The target was dihydrofolate reductase from Mycoplasmopsis.

Target sequence: MILASTVSGLIGLKDNTLPWYIPKDLIFFSEQTKNSILIFGNNTFQNLPEKMFINKKNRKFYVLSIEKIRQNTNFIDKEFNSISELELFLTENNNKNKDIYLCGGKFIYETFFNHASELYLTTIKNNLDKNFKDEEKIILDIKKIKSFFKNKEKIIYEDFQIKIEKYSK

Starting nanobody, numbered sequentially along the chain: QVQLQESGGGLVQPGGSLRLSCAASGDPSKFFFIGWYRQSPGKQRELVATIFGGGETDHVYSVKGRFTISRENAKNAWYLQMNSLKPEDTGVYYCHAFTKELKGSWGQGTQVTVSS

Structure prediction before any mutation:
């Protein structure tokens, strides 16, 4: 499982944008997830940057869509049409040599986090939440997620702006 | 370890221009990201402009069209051309570069002051 949030759990905005631009987090995500299966919800997948599709880095895009998929269908390597289908896939593939990443959004993280063995967490230190109304924000229950991943394995990177950590359950 | 040194700061009138330089000592060939950051009085350091290893550039909205980031490979140097300077552009400007492994360096900073 790989995600970036503020301390309060802000992971994005309702207009499908991020309230930050942090090149170090983008580079970390890109390098960490290469040669892997990336699992997205439909909204997150439809709003991926165009360069993710151009520079795929041997990544496979697996998408959970309970509703209609509208765009970029030719870049989908596998589609799940129900929660049960994705749960079955995660259970059957628990021992594979290929890395599988839960890449969001909120619904994917909150529904399937208990299938992940590891968490890569980027914490944005800036208090960005004050710049937005509550109805504009997408907030993850980051305390619940972190309570499942009890073991802090290491700090991968830290500066004045971000901290990138690895956790395990 | 690669060291970075900024130069070209100074005092300039509104509407004026400056060119900042960032010189690397050591081998910068593994740098994937090179950026210019600024720190205004009483504010946090912010990204202003960046150039990636593939040559792609990006600028924050407030400086887009006024500032241009470039590189000179033969000299291991990066430049920030700043045109149409405004009082709000006042601050300490830092060069920062890092690898795909997030290993990198900060320069010491150069002061830019835009005042009449």

All structures were computed, and every binding outcome was judged from those models, not measured.

Trial 1 made L102V in the binder's CDR3, where the leucine lay against target K24 and Y157. In this variant, the predicted hold on the target was far weaker than the starting design's. No reliable binding mode emerged. Valine is shorter and branches next to the backbone, so it may have failed to reach the surface that leucine covered.

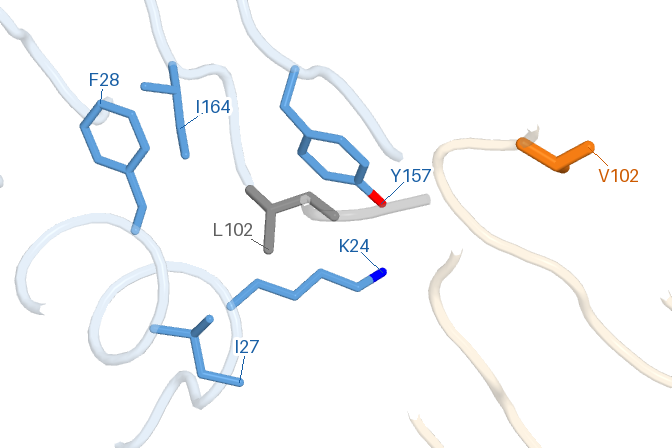
L102V overlaid on the earlier pose near target K24, I27, F28 and Y157, with the old side chain gray, the new one orange and target residues blue. The close-ups each come from a single predicted structure, whose polar contacts are dashed; the discussion ignores those that don't recur across predictions.

Trial 2 made F33V in CDR1, replacing a ring that rested on target P23. The computed binding outlook was strongly negative. The model could not place the binder with confidence, perhaps because valine was too short to cover the proline.

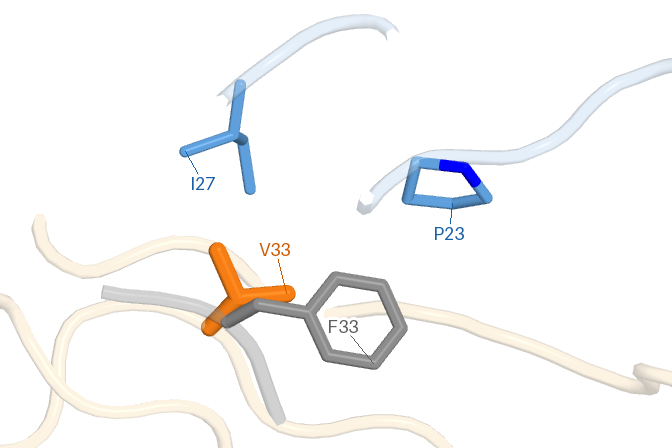
F33V overlaid on the earlier pose, beside target P23 and I27.

Trial 3 combined D58Y/L102A. In CDR2, D58 hydrogen-bonded to target Y21, while L102 touched target K24 and Y157. This binder was predicted to fall far short of the running best, and its position on the target was uncertain. Further shortening at 102 was consistent with trial 1, though the bulky tyrosine could also have contributed.

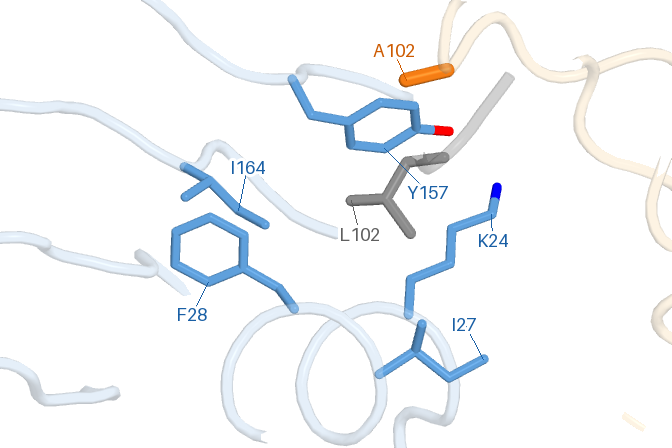
L102A overlaid on the earlier pose, near target K24, I27, F28 and Y157.

Trial 4 made T50F/F98Y. T50 in CDR2 only grazed target Y21, and F98 in CDR3 sat against target K24 and I27. The variant's modelled hold was much weaker, with no dependable pose. A large ring at 50 might have crowded the interface, or the added hydroxyl at 98 might have lacked a partner.

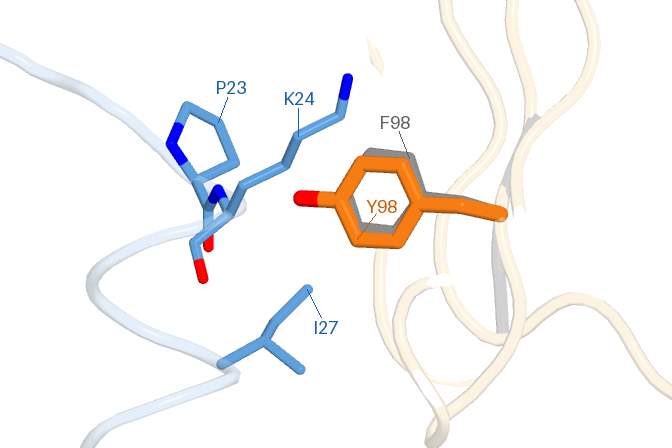
F98Y overlaid on the earlier pose, near target P23, K24 and I27.

Trial 5 made F33L/G104D. F33 covered target P23, and G104 in CDR3 had no consistent contact. The predicted outlook was positive, and this became the running best. L33 reached target K24 and I27 as well as P23. D104 formed a salt bridge with target K24 and both hydrogen-bonded to and leaned on Y157, although it came near the like-charged target D159. Binder F98 also gained Y157, while H96 and L102 stopped packing against K24. A better nonpolar fit at 33 and a charge partner for the lysine were both plausible reasons, and the trial did not separate them.

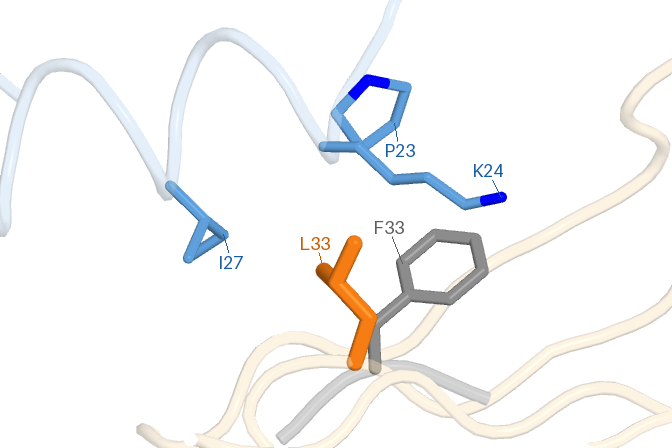
F33L beside target P23, K24 and I27.

Trial 6 made F32Y/D58E/F98D. In CDR1, F32 touched target I27 and E31; D58 bonded to and rested on target Y21; and F98 lay across target K24, I27 and Y157. This binder greatly underperformed the running best in the predictions and had no credible pose. Swapping a well-packed ring at 98 for a small charged group was a likely cost, although the other mutations may have added to it.

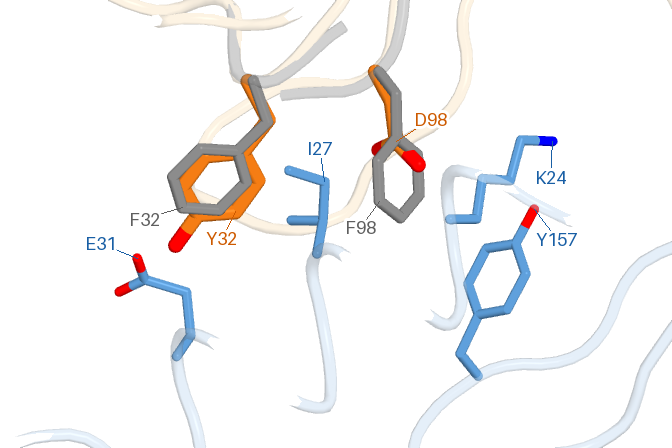
F98D and F32Y overlaid on the earlier pose, near target K24, I27, E31 and Y157.

Trial 7 made L33Y/D58Y/L102I. L33 contacted target P23, K24 and I27, D58 met target Y21, and L102 met target Y157. The predicted hold was far weaker, and the model settled on no clear arrangement. Isoleucine shares valine's early branch, so shape at 102 may have mattered, but either new tyrosine could also have fitted poorly.

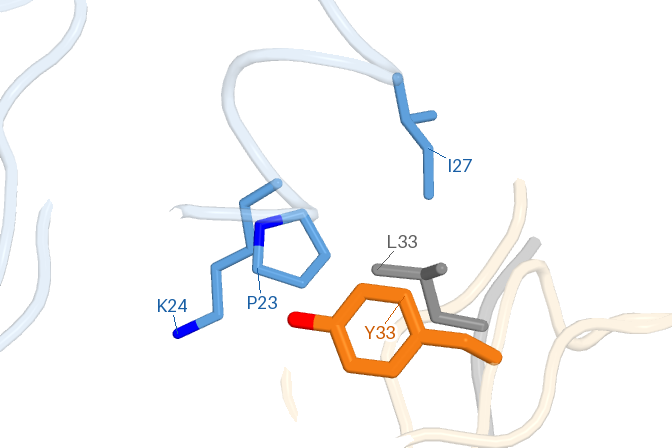
L33Y beside target P23, K24 and I27.

Trial 8 made D58N alone, changing the aspartate that hydrogen-bonded to and lay against target Y21. The computed outlook was favorable, and the mutation joined the running best. N58 stayed against Y21 without the hydrogen bond. Elsewhere, L33 lost target K24, D104 was no longer close to target D159, and binder K100 came near target K57. These shifts did not clearly explain the gain, though a neutral side chain may have been easier to bury beside the tyrosine.

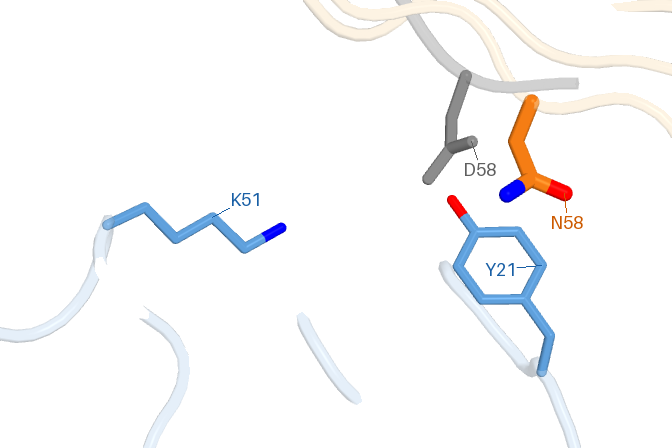
D58N with target Y21 and K51.

Trial 9 made F98L/K100A in CDR3. F98 spanned target K24, I27 and Y157, while K100 lay along target E31, near the like-charged target K57. This binder was predicted to trail the running best by a wide margin and could not be placed reliably. Both mutations trimmed contacting side chains, which probably outweighed any relief of charge repulsion.

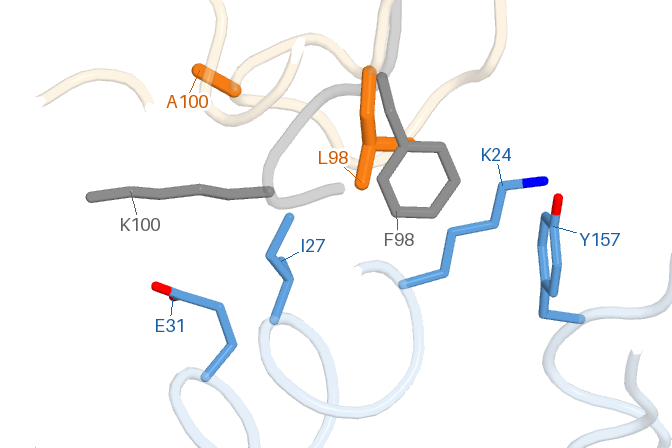
F98L and K100A near target K24, I27, E31 and Y157.

Trial 10 made F32A/T57K/D104A. F32 touched target I27, T57 in CDR2 had no lasting contact, and D104 paired with target K24 and Y157. The modelled hold was about unchanged, and the running best stayed. A32 still touched I27, and the binder's new K57 found no partner. A104 remained against Y157 without the salt bridge or hydrogen bond, while N58 gained a hydrogen bond to target Y21 and L33 lost I27. The ring at 32 and the charge at 104 thus seemed dispensable here, unless gains masked their loss.

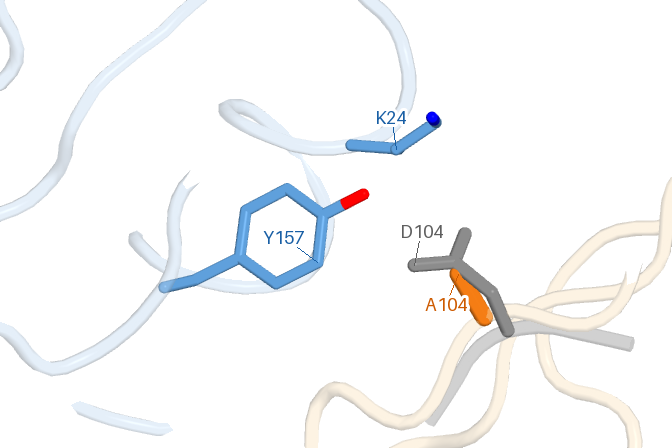
D104A beside target K24 and Y157.

Trial 11 made L33F/F98W/D104G. L33 rested on target P23 and I27, F98 on target K24, I27 and Y157, and D104 bonded to target K24 and Y157. The predicted outlook was very poor, with no trustworthy pose. The starting design had docked with F33 and G104, so suspicion fell on the larger tryptophan, although it was not tested alone.

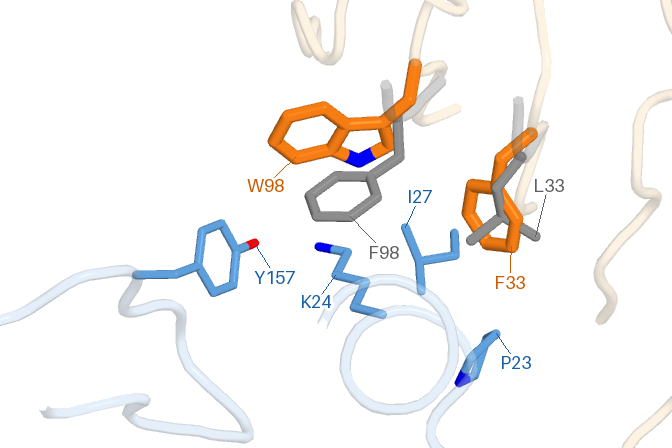
F98W and L33F overlaid on the earlier pose, near target P23, K24, I27 and Y157.

Trial 12 made T50E/F52Y/K100W. T50 brushed target Y21 and P23, F52 in CDR2 covered target P23 and I27, and K100 lay along target E31. This binder fell far below the running best in predicted binding, and its placement was unresolved. Extra charge and polarity beside a nonpolar patch may have been costly, as may the bulk at 100.

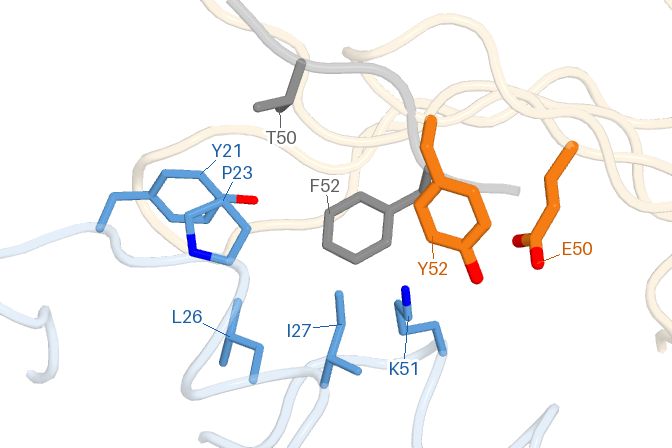
F52Y and T50E near target Y21, P23, L26, I27 and K51.

Trial 13 made K100R/L102M/D104Y in CDR3. K100 touched target E31, L102 lay on target F28 and Y157, and D104 bonded to target K24 and Y157. The computed hold was much weaker. R100 nevertheless gained a salt bridge to E31, M102 kept the leucine's partners, and Y104 stayed against Y157 without the aspartate's polar bonds. Since alanine had been tolerated at 104 in trial 10, losing those bonds seemed an incomplete explanation, and the contacts left the size of the drop unexplained.

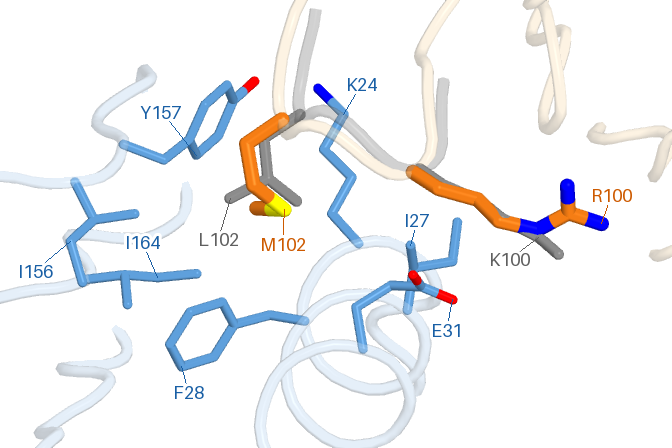
L102M and K100R near target K24, F28, E31 and Y157.

Trial 14 made L102Y alone, at the leucine touching target F28 and Y157. The predicted outlook was negative. Y102 retained both partners, but binder K100 lost target E31, which F32 picked up, and D104 came near target D159 again. The larger ring may have displaced the loop, suggesting that this site favored leucine's shape over added bulk.

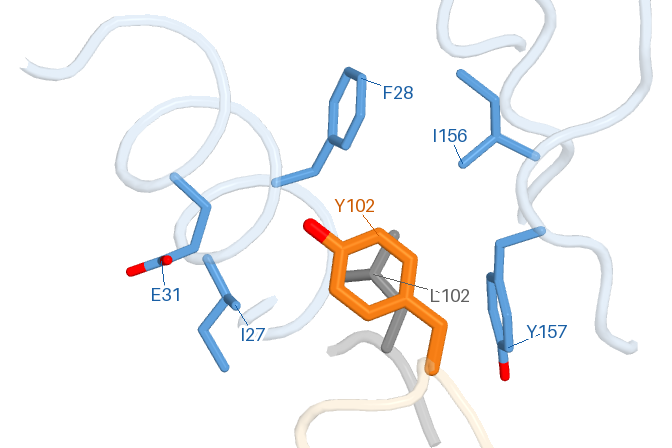
L102Y near target I27, F28, E31, I156 and Y157.

Trial 15 made F32A/G54D/N58H. F32 touched target I27, G54 in CDR2 made no regular contact, and N58 rested on target Y21. This binder outperformed the running best in the predictions and replaced it. D54 formed a salt bridge with target K51, while A32 and H58 kept their predecessors' partners. Binder L33, T50 and F52 also gained packing against target K24, P23 and Y21, respectively. The new charge pair and closer fit were plausible causes, but no mutation could be credited individually.

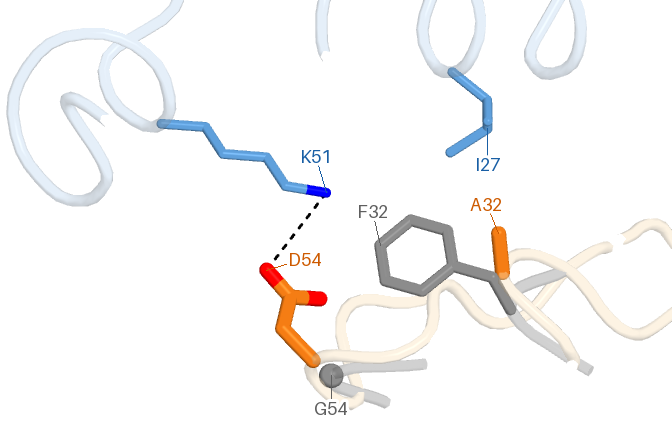
F32A and G54D with target I27 and K51.

Trial 16 made L33Q/F52W/K100V. L33 contacted target P23, K24 and I27; F52 covered target Y21, P23, L26 and I27; and K100 touched target E31. The modelled hold was weaker. Q33 kept only P23, W52 exchanged packing on Y21 for a hydrogen bond, and V100 still met E31. A polar glutamine may have suited the greasy patch less well than leucine, though valine also removed a positive charge beside E31.

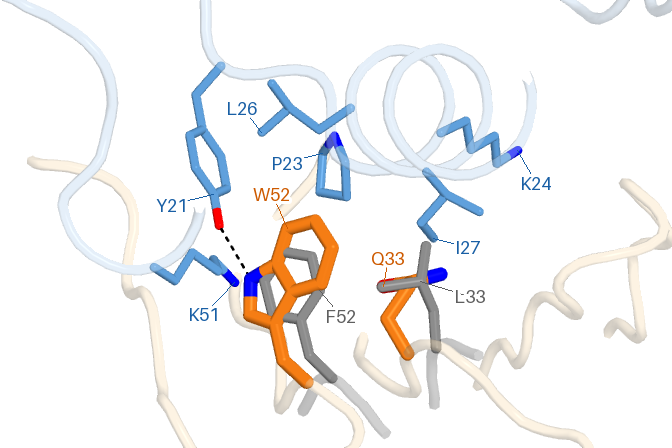
F52W and L33Q near target Y21, P23, K24, L26, I27 and K51.

Trial 17 made F52W alone, enlarging the ring over target Y21, P23, L26 and I27. The computed outlook was roughly neutral, and the mutation was not kept. W52 hydrogen-bonded to Y21, retained the other partners and reached target K51, while binder T50 lost P23. Gains and losses apparently balanced, which pointed to L33Q, K100V or the combination as the cost in trial 16.

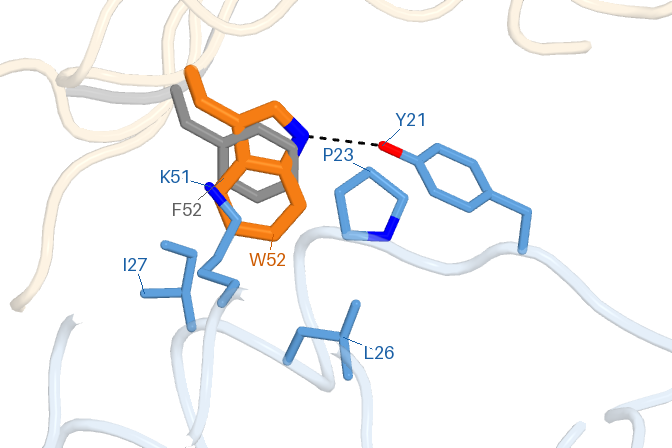
F52W near target Y21, P23, L26, I27 and K51.

The best design overall came from trial 15 and carried F32A/F33L/G54D/D58H/G104D relative to the start. It had a confidently modelled interface and was predicted to bind far better than the starting nanobody.

Final sequence: QVQLQESGGGLVQPGGSLRLSCAASGDPSKFALIGWYRQSPGKQRELVATIFGDGETHHVYSVKGRFTISRENAKNAWYLQMNSLKPEDTGVYYCHAFTKELKDSWGQGTQVTVSS

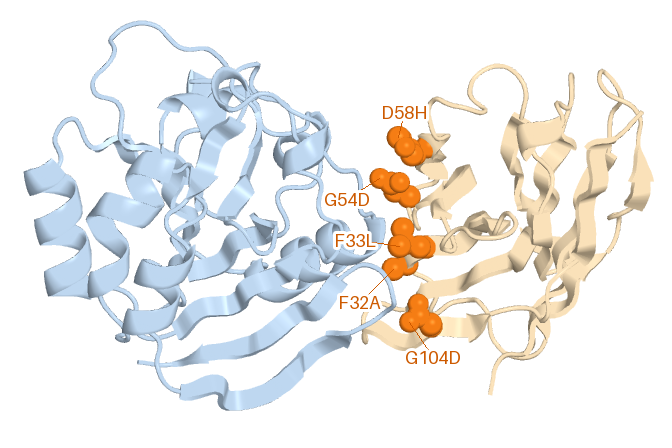
The final complex, with the target pale blue, the binder pale orange and side chains that differ from the start as orange spheres.

The predictions favored nonpolar cover for the target's helical P23, L26 and I27 and neighboring Y21, supplied by binder L33, framework L47 and F52, where tryptophan also fitted. Binder F98 and L102 extended that cover to target K24, F28 and the strand residue Y157, while framework Y37, R45 and W106 met target F160. Around this core, the best design placed acidic side chains against target lysines, D54 and E56 at K51 and D104 at K24, and kept K100 beside target E31. Asparagine was favored over aspartate at 58, histidine served there in the best design, and alanine sufficed at 32.

The clearest things to avoid were valine at 33 and valine or tyrosine at 102, each unfavorable on its own. Every variant replacing F98 or K100, or enlarging T50, also fared worse, though always alongside other mutations. An added salt bridge did not guarantee a gain, and the predictions favored preserving the core's shape while adding charge partners at its edge.